The target is the sulfur reduction protein DsrE from Secundilactobacillus folii.

Target sequence: MIHRKEVTKLKILFHIDDPAKWTHLQSNITNALAAQPSTAIVVVANGSGIQAYLTAEAKQFMANHQTVEFDSCRNSMKSHHITADQVAGTKIVPVGVLRIAELQSNGFAYIKL

Starting minibinder: MSEEEMSEEEFWAYAREEFKKVAKPMGKVSPELYERVVEALEAEDFEAFEEAMEALAEEWNKARQ

Computed backbone of the complex, before any changes:
């Protein structure tokens, strides 16, 4: 019998700081959920990665993946002149890198794209 | 509600308090990078703070593997 602990839920944090990586991120999320639908997924965007949320494609993807938490670093939003309305549907956190540390401390695997 | 905006004072108080919650495991990952975070918090230097925290995330990830 397979040890039950080895088939427990995955917790994955995707860190995106480059908007060019967004389509790769979408593939990773889709594949992770296809492999195990119960996977807990949090995306943290900081730096220029915050711009990834602004496209119609990204907004449609997020609307279609509501079990995934998409986080926006408020400090990065200020630096890129991005308003809360522009990233509506994301969870705005004061500091992205502190959110990352919190998630890692709670057992989330860290995948930077 | 004003939760969407933080003054500079509120921001750095928040950053210091949140860092305290992860300080012990981060010191074990890399004492050098931990010290760089502490120095950046004391200097209120966000660029240095963010850079050191990202480096710690990478090192934490390596230690887990």
């Amino acid at each position: 019998m397979i040890h039950r602990k080895e088939v427990t839920k995955l917790k994955i944090l995707f860190h995106i700081d480059d908007p060019a990586k967004w389509t790769h991120l979408q593939s990773n999320i889709t594949n992770a959920l296809a492999a195990q639908p119960s996977t807990a997924i949090v995306v943290v965007a900081n730096g220029s990665g915050i711009q990834a949320y602004l496209t119609a494609e990204a907004k449609q993807f997020m609307a279609n993946h509501q079990t995934v938490e998409f986080d926006s670093c408020r400090n990065s939003m200020k630096s890129h002149h991005i308003t809360a309305d522009q990233v509506a549907g994301t969870k705005i956190v004061p500091v992205g890198v502190l959110r990352i540390a919190e998630l890692q401390s709670n057992g989330f695997a860290y995948i930077k794209l | 509600m004003s939760e969407e905006e933080m003054s500079e004072e509120e921001f750095w108080a928040y950053a210091r308090e949140e860092f305290k919650k992860v300080a012990k495991p981060m010191g074990k990952v890399s004492p050098e990078l931990y010290e760089r975070v502490v120095e950046a918090l004391e200097a209120e230097d966000f660029e240095a703070f963010e850079e050191a925290m990202e480096a710690l995330a990478e090192e934490w990830n390596k230690a887990r593997q």

Nothing here is measured experimentally; the structures and the binding effects are all computational predictions.

When F11->M/E50->D/E54->Y is introduced, the predicted complex is much weaker than with the starting design. Y54 replaces a carboxylate lying near the target's acidic D17 and hydrogen-bonds to D17 and K112, which looks attractive. But binder positions 50 and 54 both lose their hydrogen bonds to the target's N46, the shorter D50 hardly reaches target V97, and M11 gives up target N75. Those losses probably outweigh the gain.

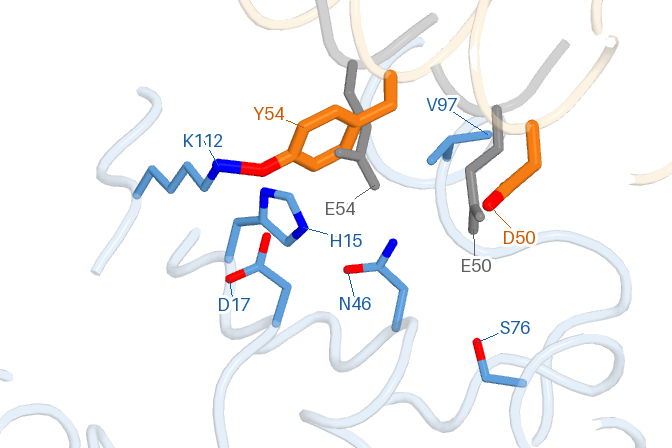
E54->Y and E50->D, with old side chains gray, new ones orange, and target residues including D17, N46, V97 and K112 blue. These views use one predicted model apiece and draw its polar contacts as dashes; the text goes by what most predictions agree on, which may be fewer bonds.

In the E18->R/F49->L/W60->Q variant, predicted binding is about as strong as in the running best, still the starting design. R18 forms a salt bridge with the target's E102, while the smaller L49 leaves target L98 and Q60 only grazes target Q104. Better charge pairing may be offsetting poorer packing.

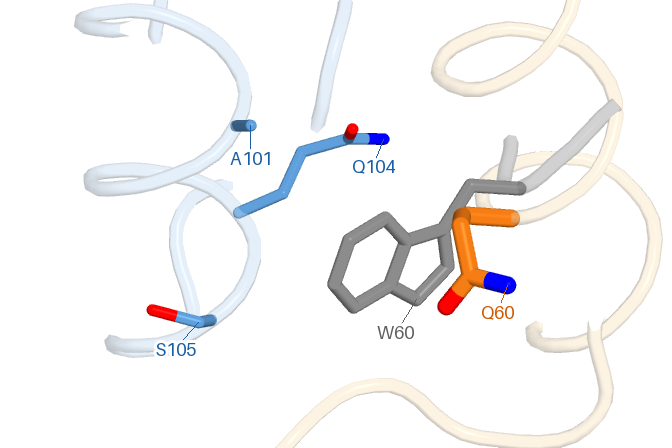
W60->Q beside the target's A101, Q104 and S105.

Honestly, the F49->W/E54->I/R64->W mutant looks like a large step backward in the prediction. W49 covers more of the target's hydrophobic patch, V95, V97 and L98. However, I54 cannot hydrogen-bond to target N46, and W64 loses the arginine's bonds to the target backbone at G107 and F108. Extra hydrophobic bulk apparently does not compensate.

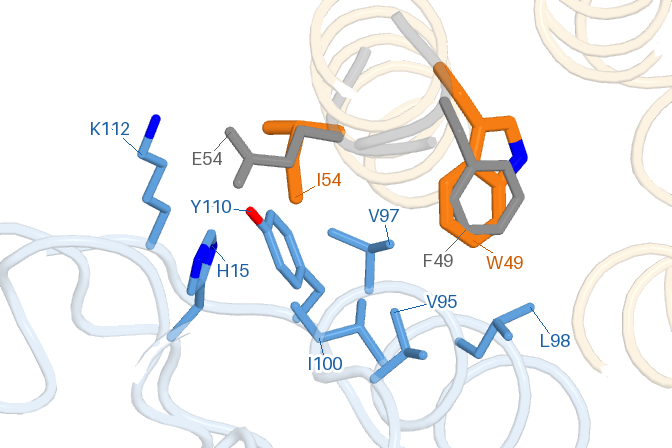
E54->I and F49->W with the target's H15, V95, V97 and L98.

With E18->Q/M26->E/E50->D, the modelled complex is far weaker. Q18 still rests on the target's L98, but E26 abandons target A101, a small nonpolar spot with little to offer a carboxylate. As in the earlier variant carrying D50, the hydrogen bonds to target N46 disappear, suggesting that the length of glutamate matters at position 50.

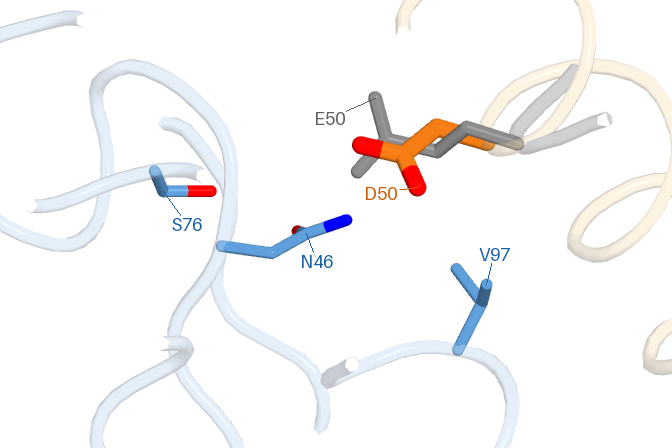
E50->D near the target's N46, S76 and V97.

In the E3->Y/F46->Y/W60->L variant, binding is predicted to be stronger, and it becomes the running best. Y3, in the binder's opening loop, lays its ring on the target's I92, where the glutamate merely brushed target R74. Y46 keeps the phenylalanine's contacts with target N75 and V95. L60 lets go of target S105 but stays on Q104, whose backbone now accepts a hydrogen bond from binder R64. The new loop contact may help, though no edit is isolated.

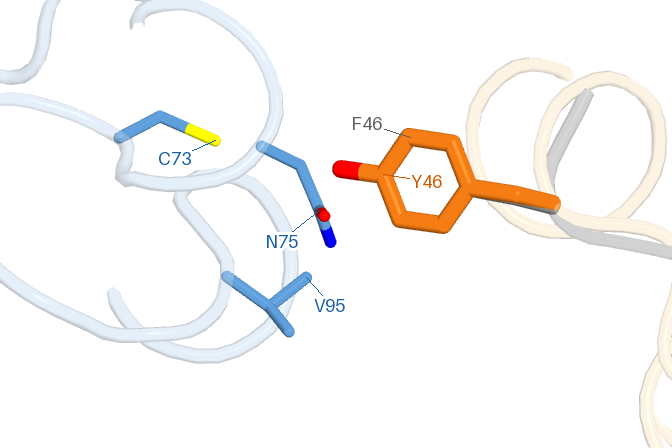
F46->Y beside the target's C73, N75 and V95.

The F49->Y/A57->E/R64->S mutant looks like a major predicted setback. The binder cannot be placed reliably, so only the old contacts offer clues. F49 sat on the target's L98 and A57 against Y110, where added polarity could be costly, and serine is probably too short to replace the bond from binder R64 to the target's Q104 backbone.

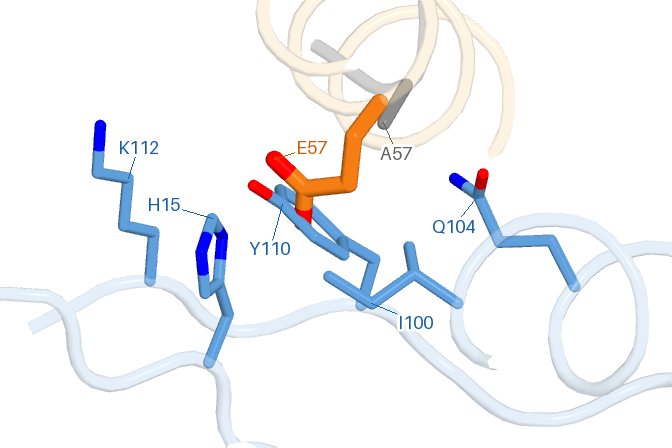
A57->E, laid onto the earlier design's pose, with the target's I100, Q104 and Y110.

When F11->L/Y14->F/E54->L is introduced, the computed complex is essentially no different, and the edits are not kept. L11 loses the target's V95, while F14 picks up both V95 and L98. L54 stays against target H15 and V97, giving up the hydrogen bond to N46 but also removing the like charge near D17. These look like even trades.

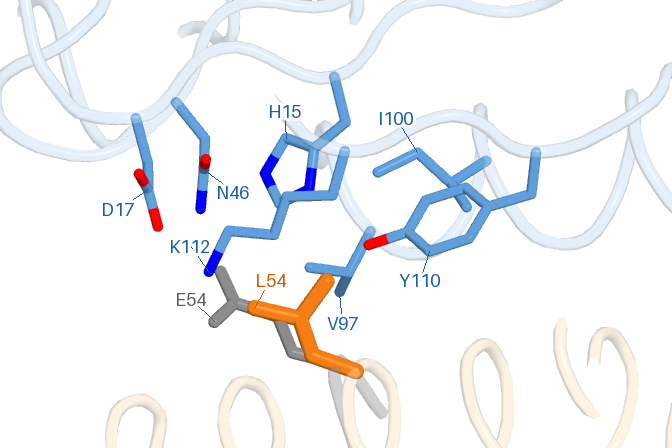
E54->L among the target's H15, D17, N46 and V97.

In the E4->A/A57->I/K62->R variant, expected binding roughly matches the running best, which stays. Binder positions 4 and 62 have no lasting contact with the target before or after. I57 adds contacts with the target's V97 and I100 while keeping its backbone hydrogen bond to Q104, yet the fuller packing brings no evident gain in this combination.

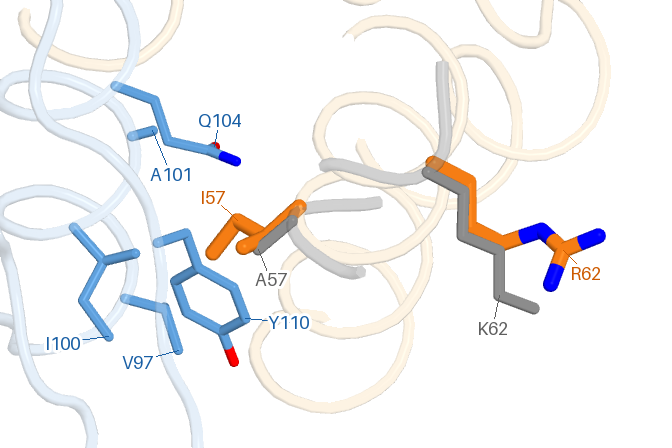
A57->I and K62->R, with the target's V97, I100, Q104 and Y110.

Frankly, the Y14->E/A15->D/F49->Q mutant looks much worse in the prediction, and no trustworthy arrangement of the complex emerges. Y14 lay on the target's P94, F49 lay on L98, and A15 just reached that same leucine. Putting charged or polar groups over this nonpolar surface would likely cost hydration energy with little in return.

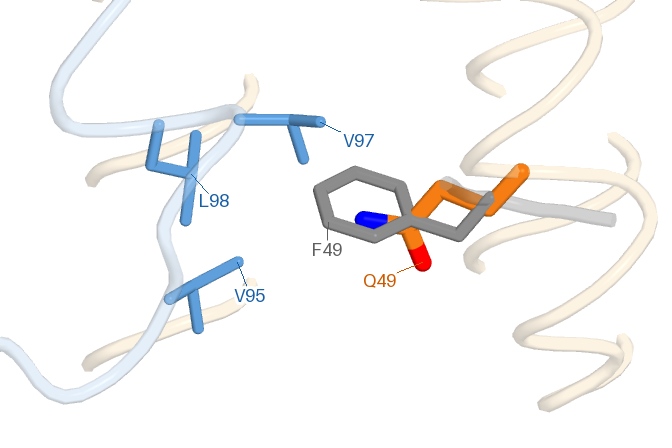
F49->Q, superimposed on the earlier design's pose, with the target's V95, V97 and L98.

When A15->I/M26->Y/A57->I is introduced, the predicted complex is tighter, and all three edits carry forward. I15 reaches the target's V95 and L98, filling space that alanine left open. Y26 settles onto target A101, which methionine only skimmed, and hydrogen-bonds to Q104. I57 again adds target V97 and I100. Since I57 gave no gain with its earlier companions, I15 and Y26 are the likelier contributors, though the three may cooperate.

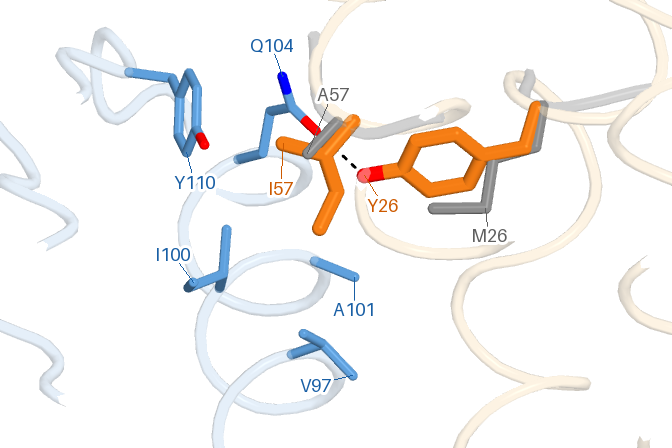
A57->I and M26->Y with the target's V97, I100, A101, Q104 and Y110.

In the S2->D/E18->A/E54->L variant, modelled binding is about as strong as in the new running best, which is retained. Position 2 stays off the interface, and even alanine at 18 touches the target's L98. L54 again keeps target H15 and V97 while shedding both the N46 hydrogen bond and the repulsion from D17.

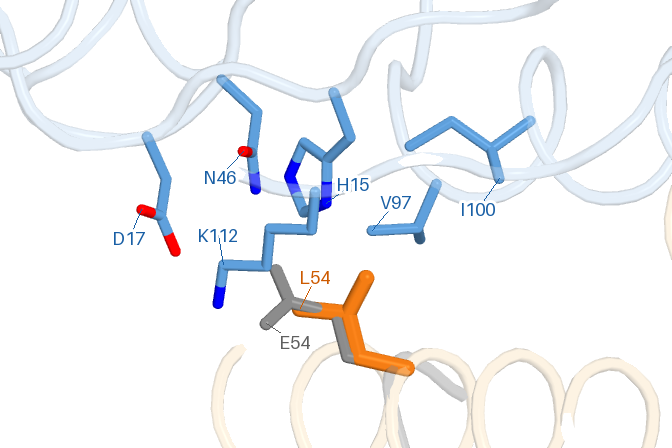
E54->L facing the target's H15, D17, N46 and V97.

The Y26->D/Y46->F/N61->I mutant looks like a long step backward in predicted binding. F46 and I61 preserve their predecessors' contacts, but D26 loses both the target's A101 and the hydrogen bond to Q104. Binder I57 also loses its bond to target Q104, and binder E54 shifts from target N46 to K112. The acid at 26 is a natural suspect, since glutamate also lost contact there.

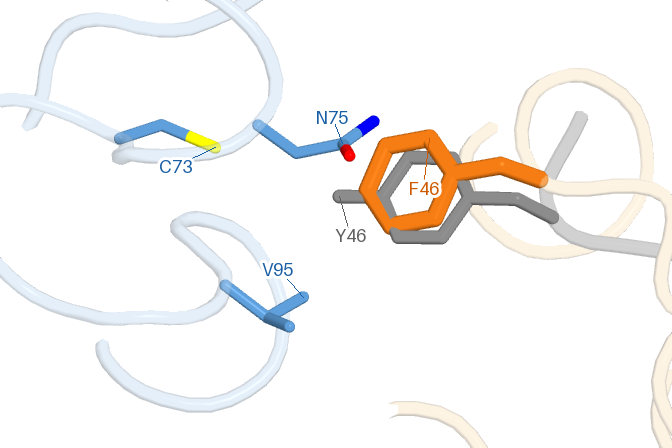
Y46->F next to the target's C73, N75 and V95.

With Y3->N/E58->P/L60->M, the computed complex is weaker. N3 hydrogen-bonds to the target's R74 but lacks the ring that lay against R74 and I92. P58 still touches target Y110, and M60 target Q104. The cost may come from the lost loop packing, or from proline straining the binder's third helix.

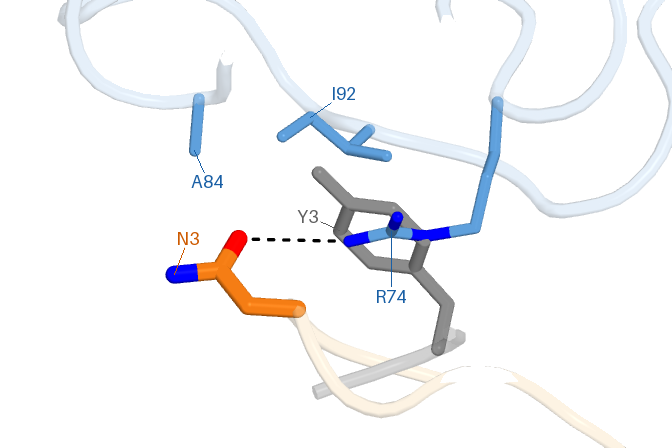
Y3->N, with the old binder laid onto the new pose, near the target's R74, A84 and I92.

In the E18->Q/M53->W/I57->L variant, predicted binding is far weaker than in the running best. W53 gains the target's L98 and A101 and a hydrogen bond to the V97 backbone. Meanwhile L57 loses target Q104 and Y110, binder E58 and L60 lose their contacts too, and Q18 slips to the edge of target L98. The bulky indole or the reshaped side chain at 57 may be unseating the helix.

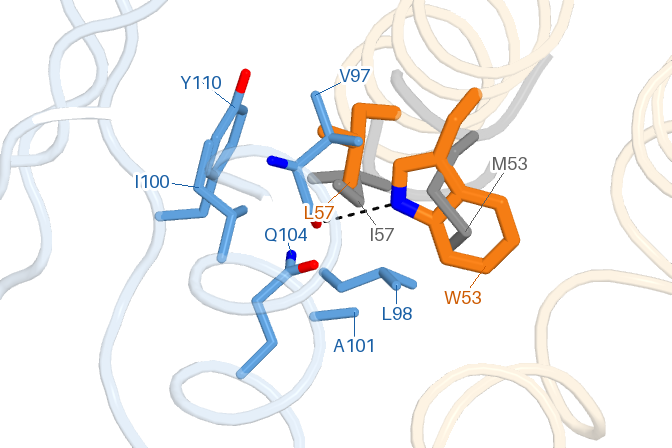
I57->L and M53->W with the target's V97, L98, I100, A101, Q104 and Y110.

Honestly, the Y3->E/F11->L/Y46->F mutant looks like a wash in the prediction, so the running best stands. E3 releases the target's R74 and I92, and L11 makes only glancing contact with target N75 and V95, which F46 still covers. The contacts do not explain why this costs so little, and it cautions against calling either tyrosine essential.

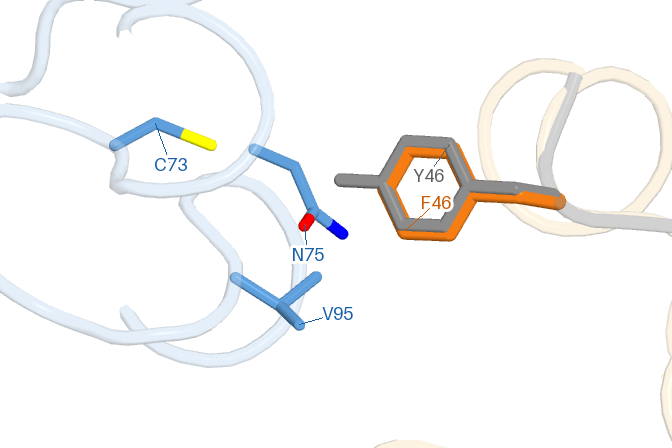
Y46->F with the target's C73, N75 and V95.

When F11->Y/E50->R/M53->P is introduced, the complex is predicted to be much weaker, with no dependable binding geometry. Previously F11 sat on the target's N75 and V95, E50 bonded to target N46, and M53 lay on target V97. A mid-helix proline and a charge reversal are both plausible causes, and the added hydroxyl at 11 cannot be judged separately.

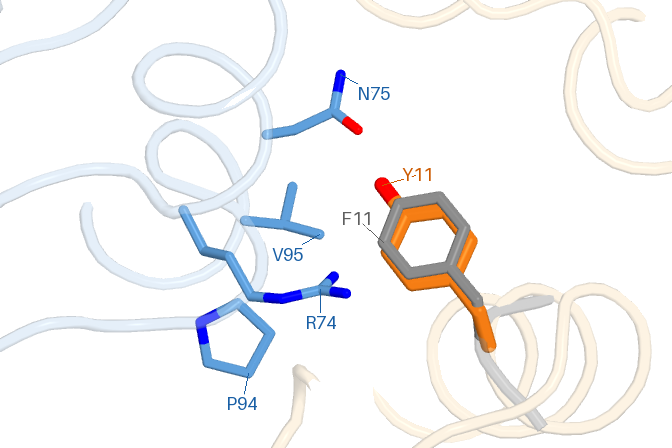
F11->Y, overlaid on the earlier design's pose, with the target's R74, N75, P94 and V95.

In the Y46->D/E50->D/R64->H variant, expected binding is weaker than in the running best. D46 has no ring to cover the target's N75 and V95, D50 falls short of a hydrogen bond to target N46, and H64 no longer holds the target's Q104 backbone. Each shorter side chain gives something up, so the loss may well be shared.

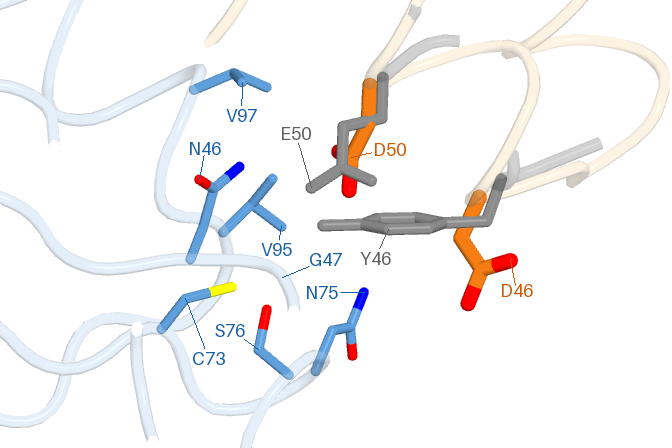
E50->D and Y46->D with the target's N46, N75, V95 and V97.

The best design overall combines E3->Y/F46->Y/W60->L with A15->I/M26->Y/A57->I. Its interface is modelled with confidence, and it is predicted to bind better than the start.

Final sequence: MSYEEMSEEEFWAYIREEFKKVAKPYGKVSPELYERVVEALEAEDYEAFEEAMEALIEELNKARQ

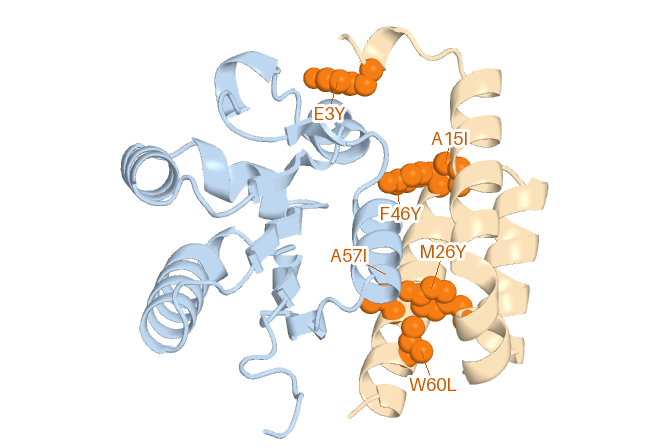
The final complex, with the target pale blue, the binder pale orange and side chains that differ from the start as orange spheres.

The predictions favor a binder that covers the target's nonpolar stretch, P94, V95, V97, L98, I100 and A101, with well-fitted hydrophobic side chains. The first helix supplies F11, Y14, I15, V22 and Y26, and the third supplies an aromatic at 46, F49, M53 and I57. Around that core they favor side chains long enough to make hydrogen bonds: binder E50 to target N46, Y26 to target Q104, and R64 to the target backbone. Binder positions 3, 18 and 60 are more forgiving, and leucine appears tolerable at 11, 49 and 54.

Because the edits come in groups, the warnings are inferences. The predictions disfavor variants with acids at 14, 15, 26, 46 or 57, added polarity at 49, replacements for E50 or R64, or proline in the third helix. Tryptophan at 49 or 53 and tyrosine at 54 all add contacts in variants that fare far worse, so a new contact should always be weighed against what the rest of the interface gives up.